# Editing a nanobody against the ferric uptake regulation protein

The target is the bacterial ferric uptake regulation protein: MLEHLKGKGLRWTRQRDVILENFIAAQKHISAQELYELVKKSSPEIGYATVYRCLNLFVDVGIAKERRFDEERVRYESAIFADHHDHLICTECGTIVEFEDERIEKLQDLIASGHGFAVTNHRLELYGKCPKCS

The starting nanobody, numbered sequentially along its chain: QVQLQESGGGLVQPGGSLRLSCAASGSDFRINAMGWYRQVPGKERELVATIFSSGNTKFADSARGRFTISRGNAKNTVYLQMNNLKPEDTAVYYCWSLFVSGTLSQTWGQGTQVTVSS

Predicted complex (target, then binder):
């Protein structure tokens, strides 16, 4: 039993290393399916369920954040980055464009101050059609 | 609990080189990955380079070809060799580690300033 558990633990840990390598190197917003496709190129023995469970582990330990841009499109991103980027999201193809604009930050601060708020966080997501889907 | 100690930052002229080091210390742990992130004030931390327990490495596009990451002779030590430095490389560089000590955990160093200016 102990040897069996150690063997499973070691195999799981090595699979986690592969998945971690691909996750960190991947695009900022990656789905479980997209990560699986990257992982299986180098390690075809790793199944989708294993990739999915590993992403959930990364969320649980604070390495990743789960982002729901709609009910059917769940994306994961590194939790290590500061979460101050804003998002343009194509409702047709799911393309995500990250942006950061100081003018938006200043306007948010001005509005919040005018209402007596001390803002601690914000999230701005703009939904529409990208040029390819227009 | 794992602690990371960084060194090697500083002021350098464009085209120059710096070598950052990071040592992990603690008890009853095993390193899965160690690497470097950097942060310019007001922006998100970005990956610079990572070395995995397998020996494989990953680099951001901005670092590829100019930076190398390696393990040192000392246990649980990594180096980031930064060559041909540019002003846009100016940032706080954080050592980062993913490790197992009972559970999978991560930790960060305190950061070291790298400044590239003429």
């Amino acid at each position: 039993m102990l040897e069996h558990l150690k063997g499973k633990g070691l195999r799981w840990t090595r699979q986690r290393d592969v998945i971690l390598e691909n996750f960190i190197a991947a695009q900022k917003h990656i789905s479980a399916q997209e990560l699986y496709e990257l992982v299986k190129k180098s390690s075809p023995e790793i199944g989708y369920a294993t990739v999915y469970r590993c992403l959930n582990l990364f969320v649980d330990v604070g390495i990743a954040k789960e982002r729901r841009f709609d009910e059917e499109r769940v994306r994961y991103e590194s939790a290590i980055f500061a979460d101050h980027h804003d998002h343009l999201i194509c409702t047709e193809c799911g393309t995500i464009v990250e942006f950061e604009d100081e003018r938006i930050e200043k306007l948010q601060d001005l509005i919040a101050s005018g209402h007596g708020f001390a803002v601690t966080n914000h999230r701005l997501e703009l939904y529409g059609k990208c040029p390819k889907c227009s | 609990q794992v602690q990371l100690q960084e060194s090697g930052g500083g002021l350098v002229q464009p085209g120059g080189s710096l070598r950052l080091s990071c040592a992990a210390s603690g008890s009853d742990f095993r390193i899965n990955a160690m690497g470097w992130y950097r942060q310019v004030p007001g922006k998100e931390r970005e990956l610079v380079a990572t070395i995995f327990s397998s020996g494989n490495t990953k680099f951001a596009d901005s670092a590829r070809g100019r930076f190398t990451i390696s393990r040192g002779n000392a246990k649980n030590t990594v180096y980031l060799q930064m060559n041909n430095l540019k002003p846009e490389d100016t940032a706080v560089y954080y050592c980062w580690s993913l490790f197992v000590s009972g559970t999978l955990s991560q930790t960060w160093g305190q950061g070291t300033q790298v400044t590239v200016s003429s």

All structures and binding outcomes here are computed predictions, with no experiment behind them.

## 1. Arg30Lys

Arg30 sits in the binder's CDR1. The starting design, our first baseline, has no reliable docking position, so its contacts are unknown. Checked in silico, Arg30Lys looks like a wash. Lysine forms a salt bridge with target Asp17, but it offers the same charge as arginine, which may explain the tie. The baseline stays.

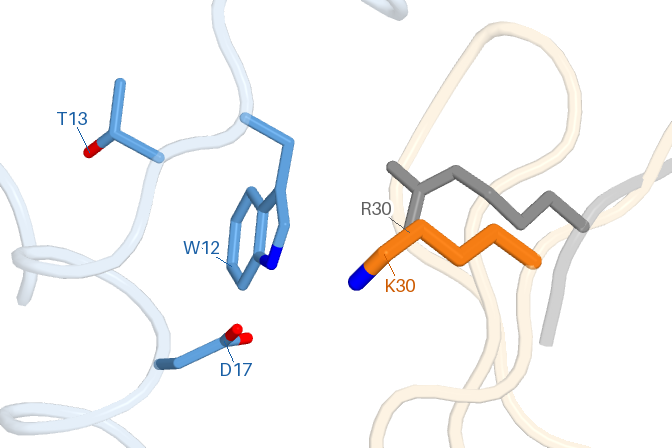
Arg30Lys near target Trp12, Thr13 and Asp17, with the old side chain gray, the new one orange and target residues blue. Each close-up shows one of several predicted models, with close polar atoms joined by dashes; the text follows the consensus of the predictions, so the two can differ.

## 2. Asn32Ser/Leu104Ile

These edits fall in CDR1 and CDR3, where the old residues likewise have no assignable partners. Modeling suggests that the binder gains affinity. Ser32 hydrogen-bonds to target Asp17, and Ile104 rests against target Ile63. A hydroxyl suits a carboxylate and one isoleucine suits another, so either edit could be responsible. Both enter the baseline.

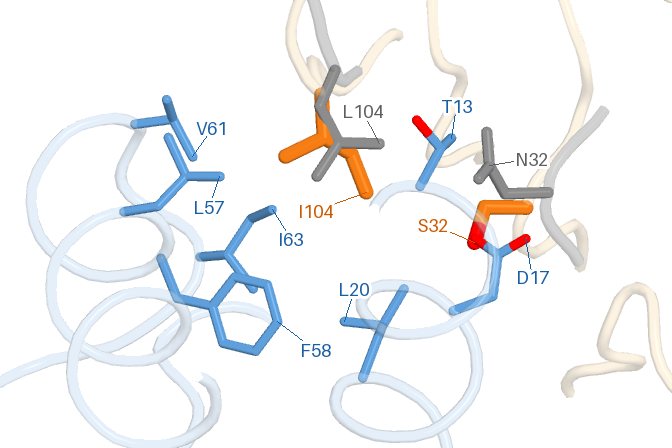
Asn32Ser/Leu104Ile, with target residues including Asp17, Leu20 and Ile63.

## 3. Thr50Asn/Phe52Met/Ser54Gly

In CDR2, Thr50 has no consistent partner, Phe52 lies against target Glu21 and Ile24, and Ser54 hydrogen-bonds to Glu21. The edits yield a binder predicted to grip about as firmly as the baseline.

Asn50 bonds to the target's Ile80 backbone and meets Phe81, Met52 nestles against Leu20, Ile24 and Phe81, and Gly54 only grazes Glu21. Binder Gln106 gains a bond to the target's Val61 backbone, but binder Ser32 and Asn56 lose their hydrogen bonds and Tyr37 leaves target Phe81. Gains and losses seem to cancel, and the baseline stands.

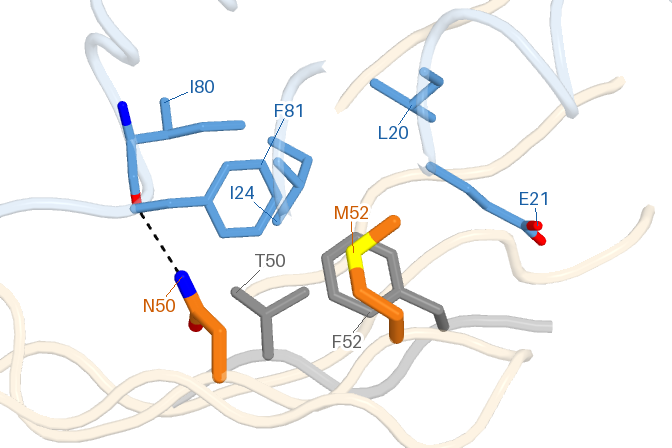
Thr50Asn and Phe52Met among target Leu20, Glu21, Ile24, Ile80 and Phe81.

## 4. Phe52Lys

This time only the ring covering target Glu21 and Ile24 changes. The computed binding call is a large loss, and the binder no longer settles into a dependable pose. Lysine might seem a natural partner for Glu21, but covering Ile24 with something nonpolar apparently matters more. Phe52 stays.

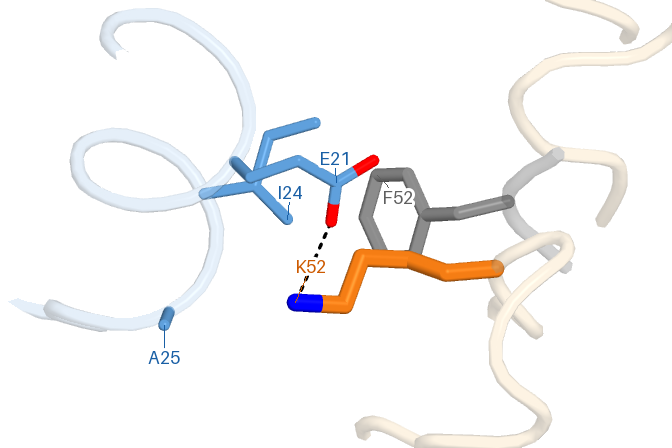
Phe52Lys beside target Glu21, Ile24 and Ala25.

## 5. Phe52Ser/Leu98Arg

Phe52 is edited along with CDR3's Leu98, which contacts target Leu20 and Ile63. Checked in silico, the pair looks like a severe downgrade, with no trustworthy docking. Serine removes most of the nonpolar surface at 52, and arginine brings charge to a greasy patch. Either could be enough, and neither is kept.

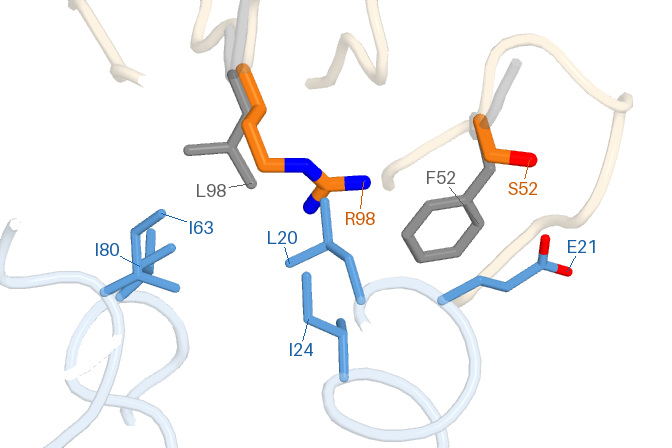
Phe52Ser/Leu98Arg laid onto the earlier design's pose, near target Leu20, Glu21, Ile24 and Ile63.

## 6. Phe52Leu

Here the ring against target Glu21 and Ile24 becomes an aliphatic branch. Modeling suggests that the binder retains its affinity. Leu52 touches the same residues, although the pose shifts: binder Gln106 bonds to the target's Val61 backbone, while binder Tyr37 leaves Phe81 and Lys58 loses its bond to the Ile24 backbone. Position 52 seems to need hydrophobic bulk more than aromaticity. The baseline is unchanged.

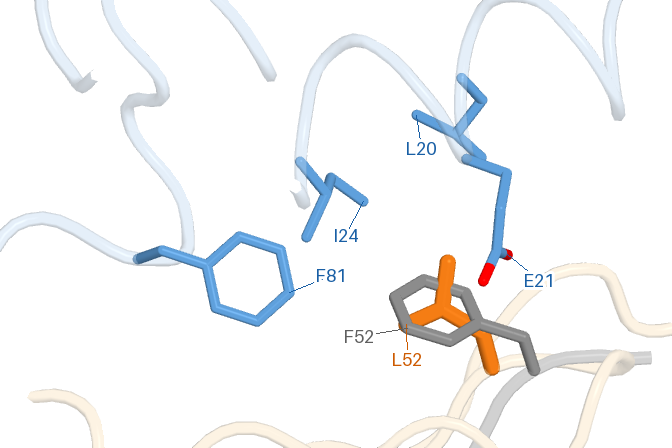
Phe52Leu with target Leu20, Glu21, Ile24 and Phe81.

## 7. Ser54His/Asn56Lys/Gln106Val

Binder Ser54 and Asn56 both hydrogen-bond to target Glu21, while Gln106 in CDR3 brushes target Gly62 and Ile80. This candidate is predicted to grip less firmly than the baseline. Its pose is uncertain, so I can only suspect that the larger CDR2 side chains disturb the bonding around Glu21; valine may also contribute. The edits are dropped.

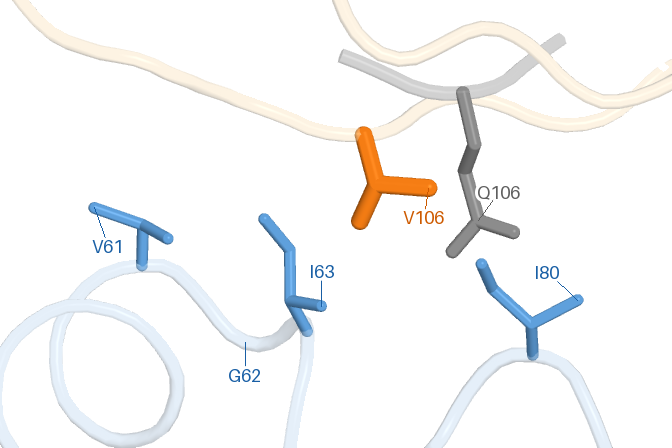
Gln106Val near target Val61, Gly62, Ile63 and Ile80.

## 8. Ser53Lys/Leu98Met/Thr103Asp

Binder Ser53 lightly touches target Asp17, Leu98 meets Leu20 and Ile63, and Thr103 skims Leu57 and Val61. The predicted call is a heavy loss, with no convincing pose. Aspartate beside nonpolar residues is a plausible culprit, as is a crowded lysine, but the edits cannot be separated. None is kept.

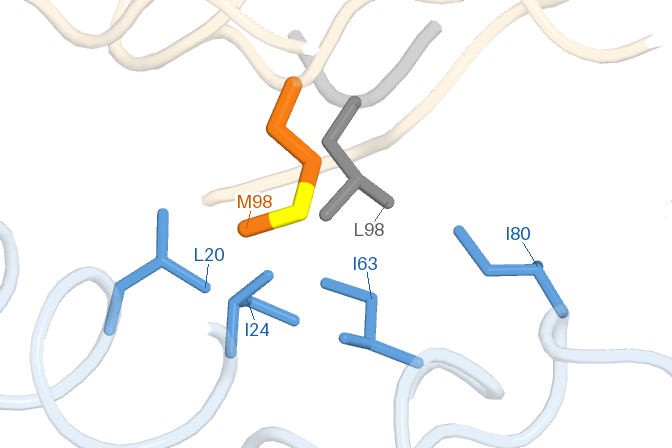
Leu98Met among target Leu20, Ile24, Ile63 and Ile80.

## 9. Arg30Phe/Ser54Asn/Asn56Phe

In the baseline, Arg30 forms a salt bridge with target Asp17, and Ser54 and Asn56 bond to target Glu21. Checked in silico, this looks like a major downgrade, and the docking becomes unreliable. Phenylalanine cannot hydrogen-bond to a carboxylate, so both acids probably lose partners. The baseline holds.

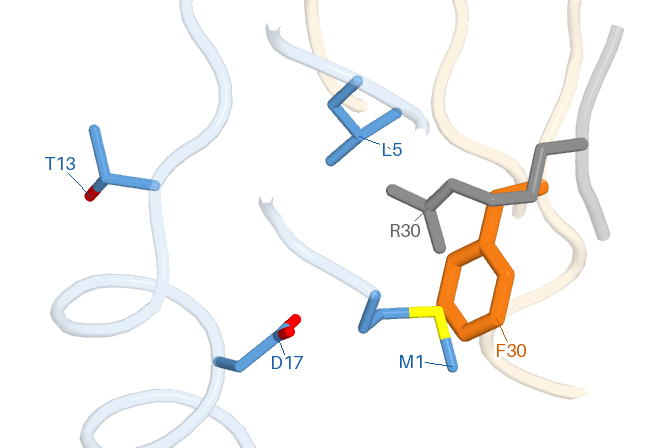
Arg30Phe near target Met1, Leu5, Thr13 and Asp17.

## 10. Leu98Ile

This edit moves the branch point of the side chain facing target Leu20 and Ile63. Modeling suggests a gain in affinity. Ile98 touches the same residues, so the contacts do not explain the result; it may fit more snugly or steady CDR3. It joins the baseline.

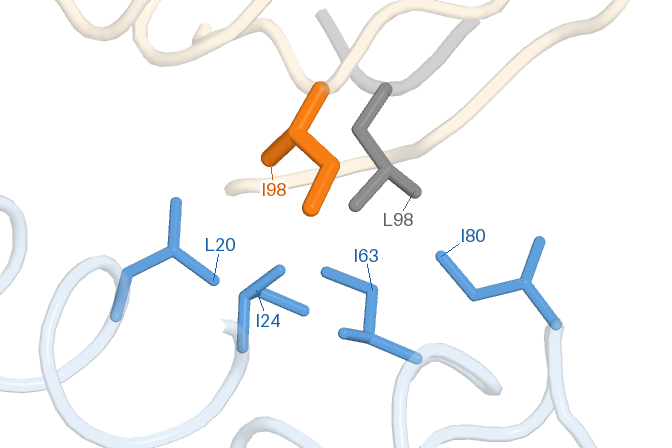
Leu98Ile with target Leu20, Ile24, Ile63 and Ile80.

## 11. Asn56Leu/Gly102Val

Binder Asn56 lies against target Glu21 and bonds to it, while Gly102 in CDR3 has no regular partner. The edits yield a binder expected to grip less firmly. Leu56 scarcely reaches Glu21, and Val102 finds nothing to hold. The lost hydrogen bond is the likeliest cause, though replacing glycine could also strain the loop. Both are discarded.

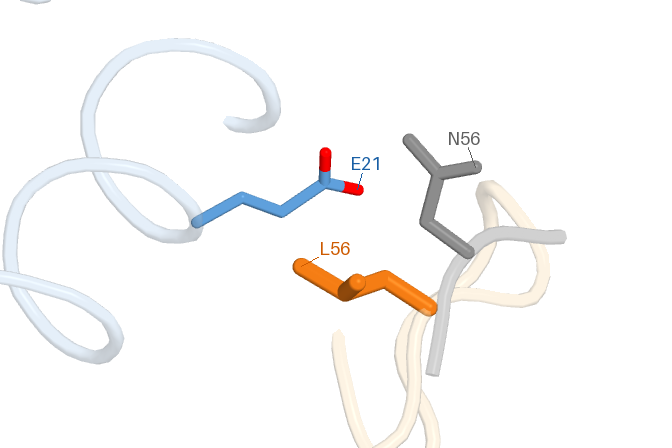
Asn56Leu beside target Glu21.

## 12. Asn56Phe/Ile104Lys

The Glu21 partner Asn56 changes again, now with Ile104, which rests on target Leu57 and Ile63. The computed call is a large loss, leaving no credible pose. Both edits look mismatched, placing a nonpolar ring beside an acid and a charge against hydrophobic residues. The baseline remains.

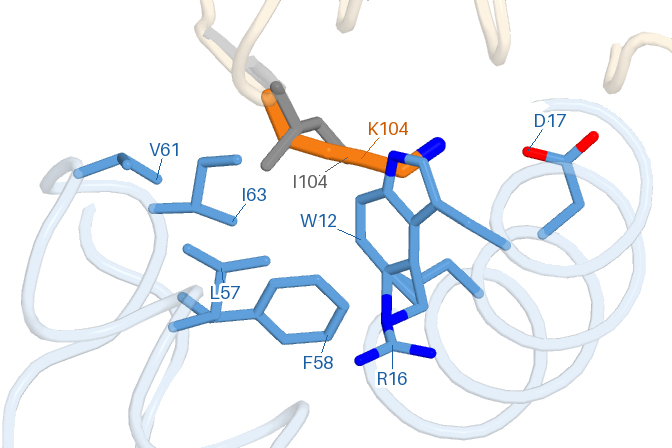
Ile104Lys laid onto the earlier design's pose, with target residues including Arg16, Leu57, Phe58 and Ile63.

## 13. Val100Arg/Ile104Met/Ser105Tyr

Within CDR3, Val100 makes no lasting contact, Ile104 touches target Leu57 and Ile63, and Ser105 grazes Ile63. Checked in silico, the combination looks like an upgrade.

The pose shifts. Arg100 lies against target Thr13 and forms a salt bridge with Asp17, despite the like charge of Arg16 nearby, while binder Arg30 gives up its own bridge. Met104 spreads across target Arg16, Leu20, Phe58 and Ile63, and Tyr105 has no steady partner. Binder Gln106 trades a bond to the target's Gly62 backbone for contact with Ile80. Arginine's reach and methionine's flexibility plausibly help, though neither is tested alone. All three edits carry forward.

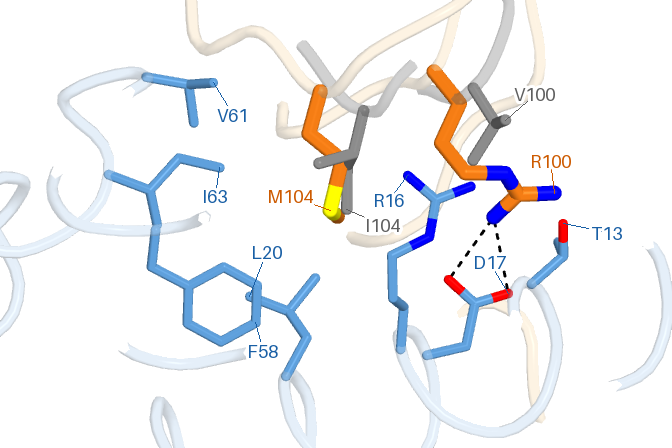
Val100Arg and Ile104Met, with target residues including Thr13, Arg16, Asp17, Phe58 and Ile63.

## 14. Phe52Asn/Arg100Glu/Gln106Met

Binder Phe52 covers target Glu21 and Ile24, Arg100 pairs with Asp17 close to Arg16, and Gln106 touches Ile80. Modeling suggests a steep loss of affinity.

Each new residue nevertheless finds a target partner: Asn52 bonds to Glu21, Glu100 pairs with Arg16, and Met106 meets Ile63 and Ile80. The pose shifts, however, and although binder Leu47, Lys58 and Met104 gain contacts, Ser32, Ser54 and Asn56 lose their bonds to Asp17 and Glu21. The new interactions probably cannot repay that loss and the removal of the ring. The edits are set aside.

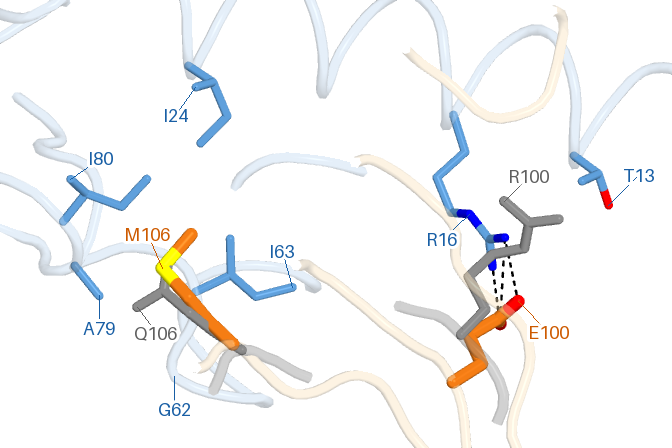
Arg100Glu and Gln106Met, with target residues including Thr13, Arg16, Ile63 and Ile80.

## 15. Lys58Met/Phe59His/Gln106Arg

In CDR2, Lys58 touches target Ala25 and Phe59 has no stable contact, while Gln106 rests on target Ile80. This candidate is predicted to grip more firmly than the baseline.

Met58 contacts target Ala25 and Gln27, and His59 remains unengaged. Arg106 lies along target Gly62 and Ile63 and hydrogen-bonds to the backbones of Gly62, Ala79 and Phe81, while binder Trp108 gains contact with target Ala82. A guanidinium group suits exposed loop carbonyls, making Arg106 the likely contributor, though it is not isolated. All three are kept.

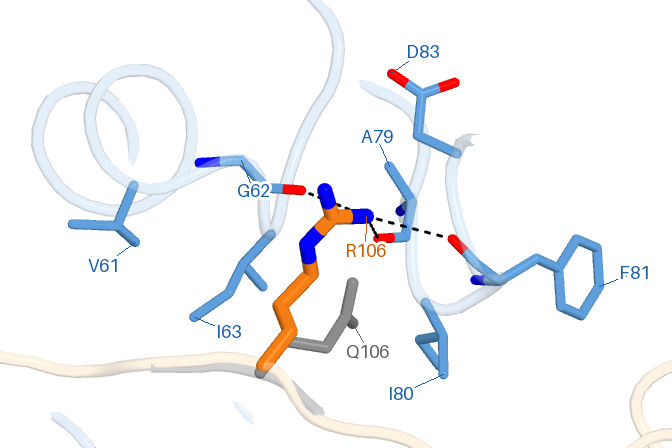
Gln106Arg, with the old binder laid onto the new pose, near target Gly62, Ile63, Ala79 and Phe81.

## What the target wants from a binder

Candidate 15 is the best overall, carrying forward the edits from candidates 2, 10 and 13, with Met104 superseding Ile104. It has a confidently modeled interface and far better predicted binding than the start.

Its sequence is: QVQLQESGGGLVQPGGSLRLSCAASGSDFRISAMGWYRQVPGKERELVATIFSSGNTMHADSARGRFTISRGNAKNTVYLQMNNLKPEDTAVYYCWSIFRSGTMYRTWGQGTQVTVSS

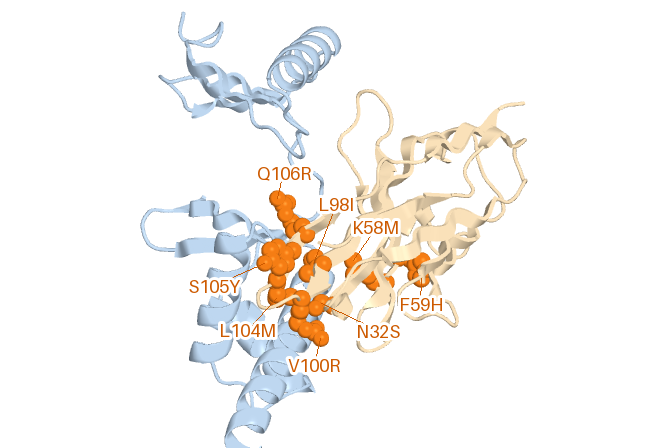
The final complex, with the target pale blue, the binder pale orange and side chains that differ from the start shown as orange spheres.

The predictions favor hydrogen-bond donors around the target's helical acids. Binder Ser32, Ser53 and Arg100 engage Asp17, while Ser54 and Asn56 engage Glu21. Every candidate replacing Asn56 fares worse, though always alongside other edits.

They also favor hydrophobic cover next door: phenylalanine or leucine at binder position 52 over target Ile24, isoleucine at 98 against Leu20 and Ile63, and a nonpolar residue such as Met104 against Leu57, Phe58 and Ile63.

At the target's loops, the favored design offers Arg106 to the backbone and surrounds Ile80, Phe81 and Ala82 with binder Tyr37, Arg45, Leu47, Trp96 and Trp108. Their individual importance is untested.

The predictions argue against charged or small polar residues at 52 and, less directly, against charge at 98 or 104 and against giving up the hydrogen bonds to Asp17 and Glu21 for greasy side chains.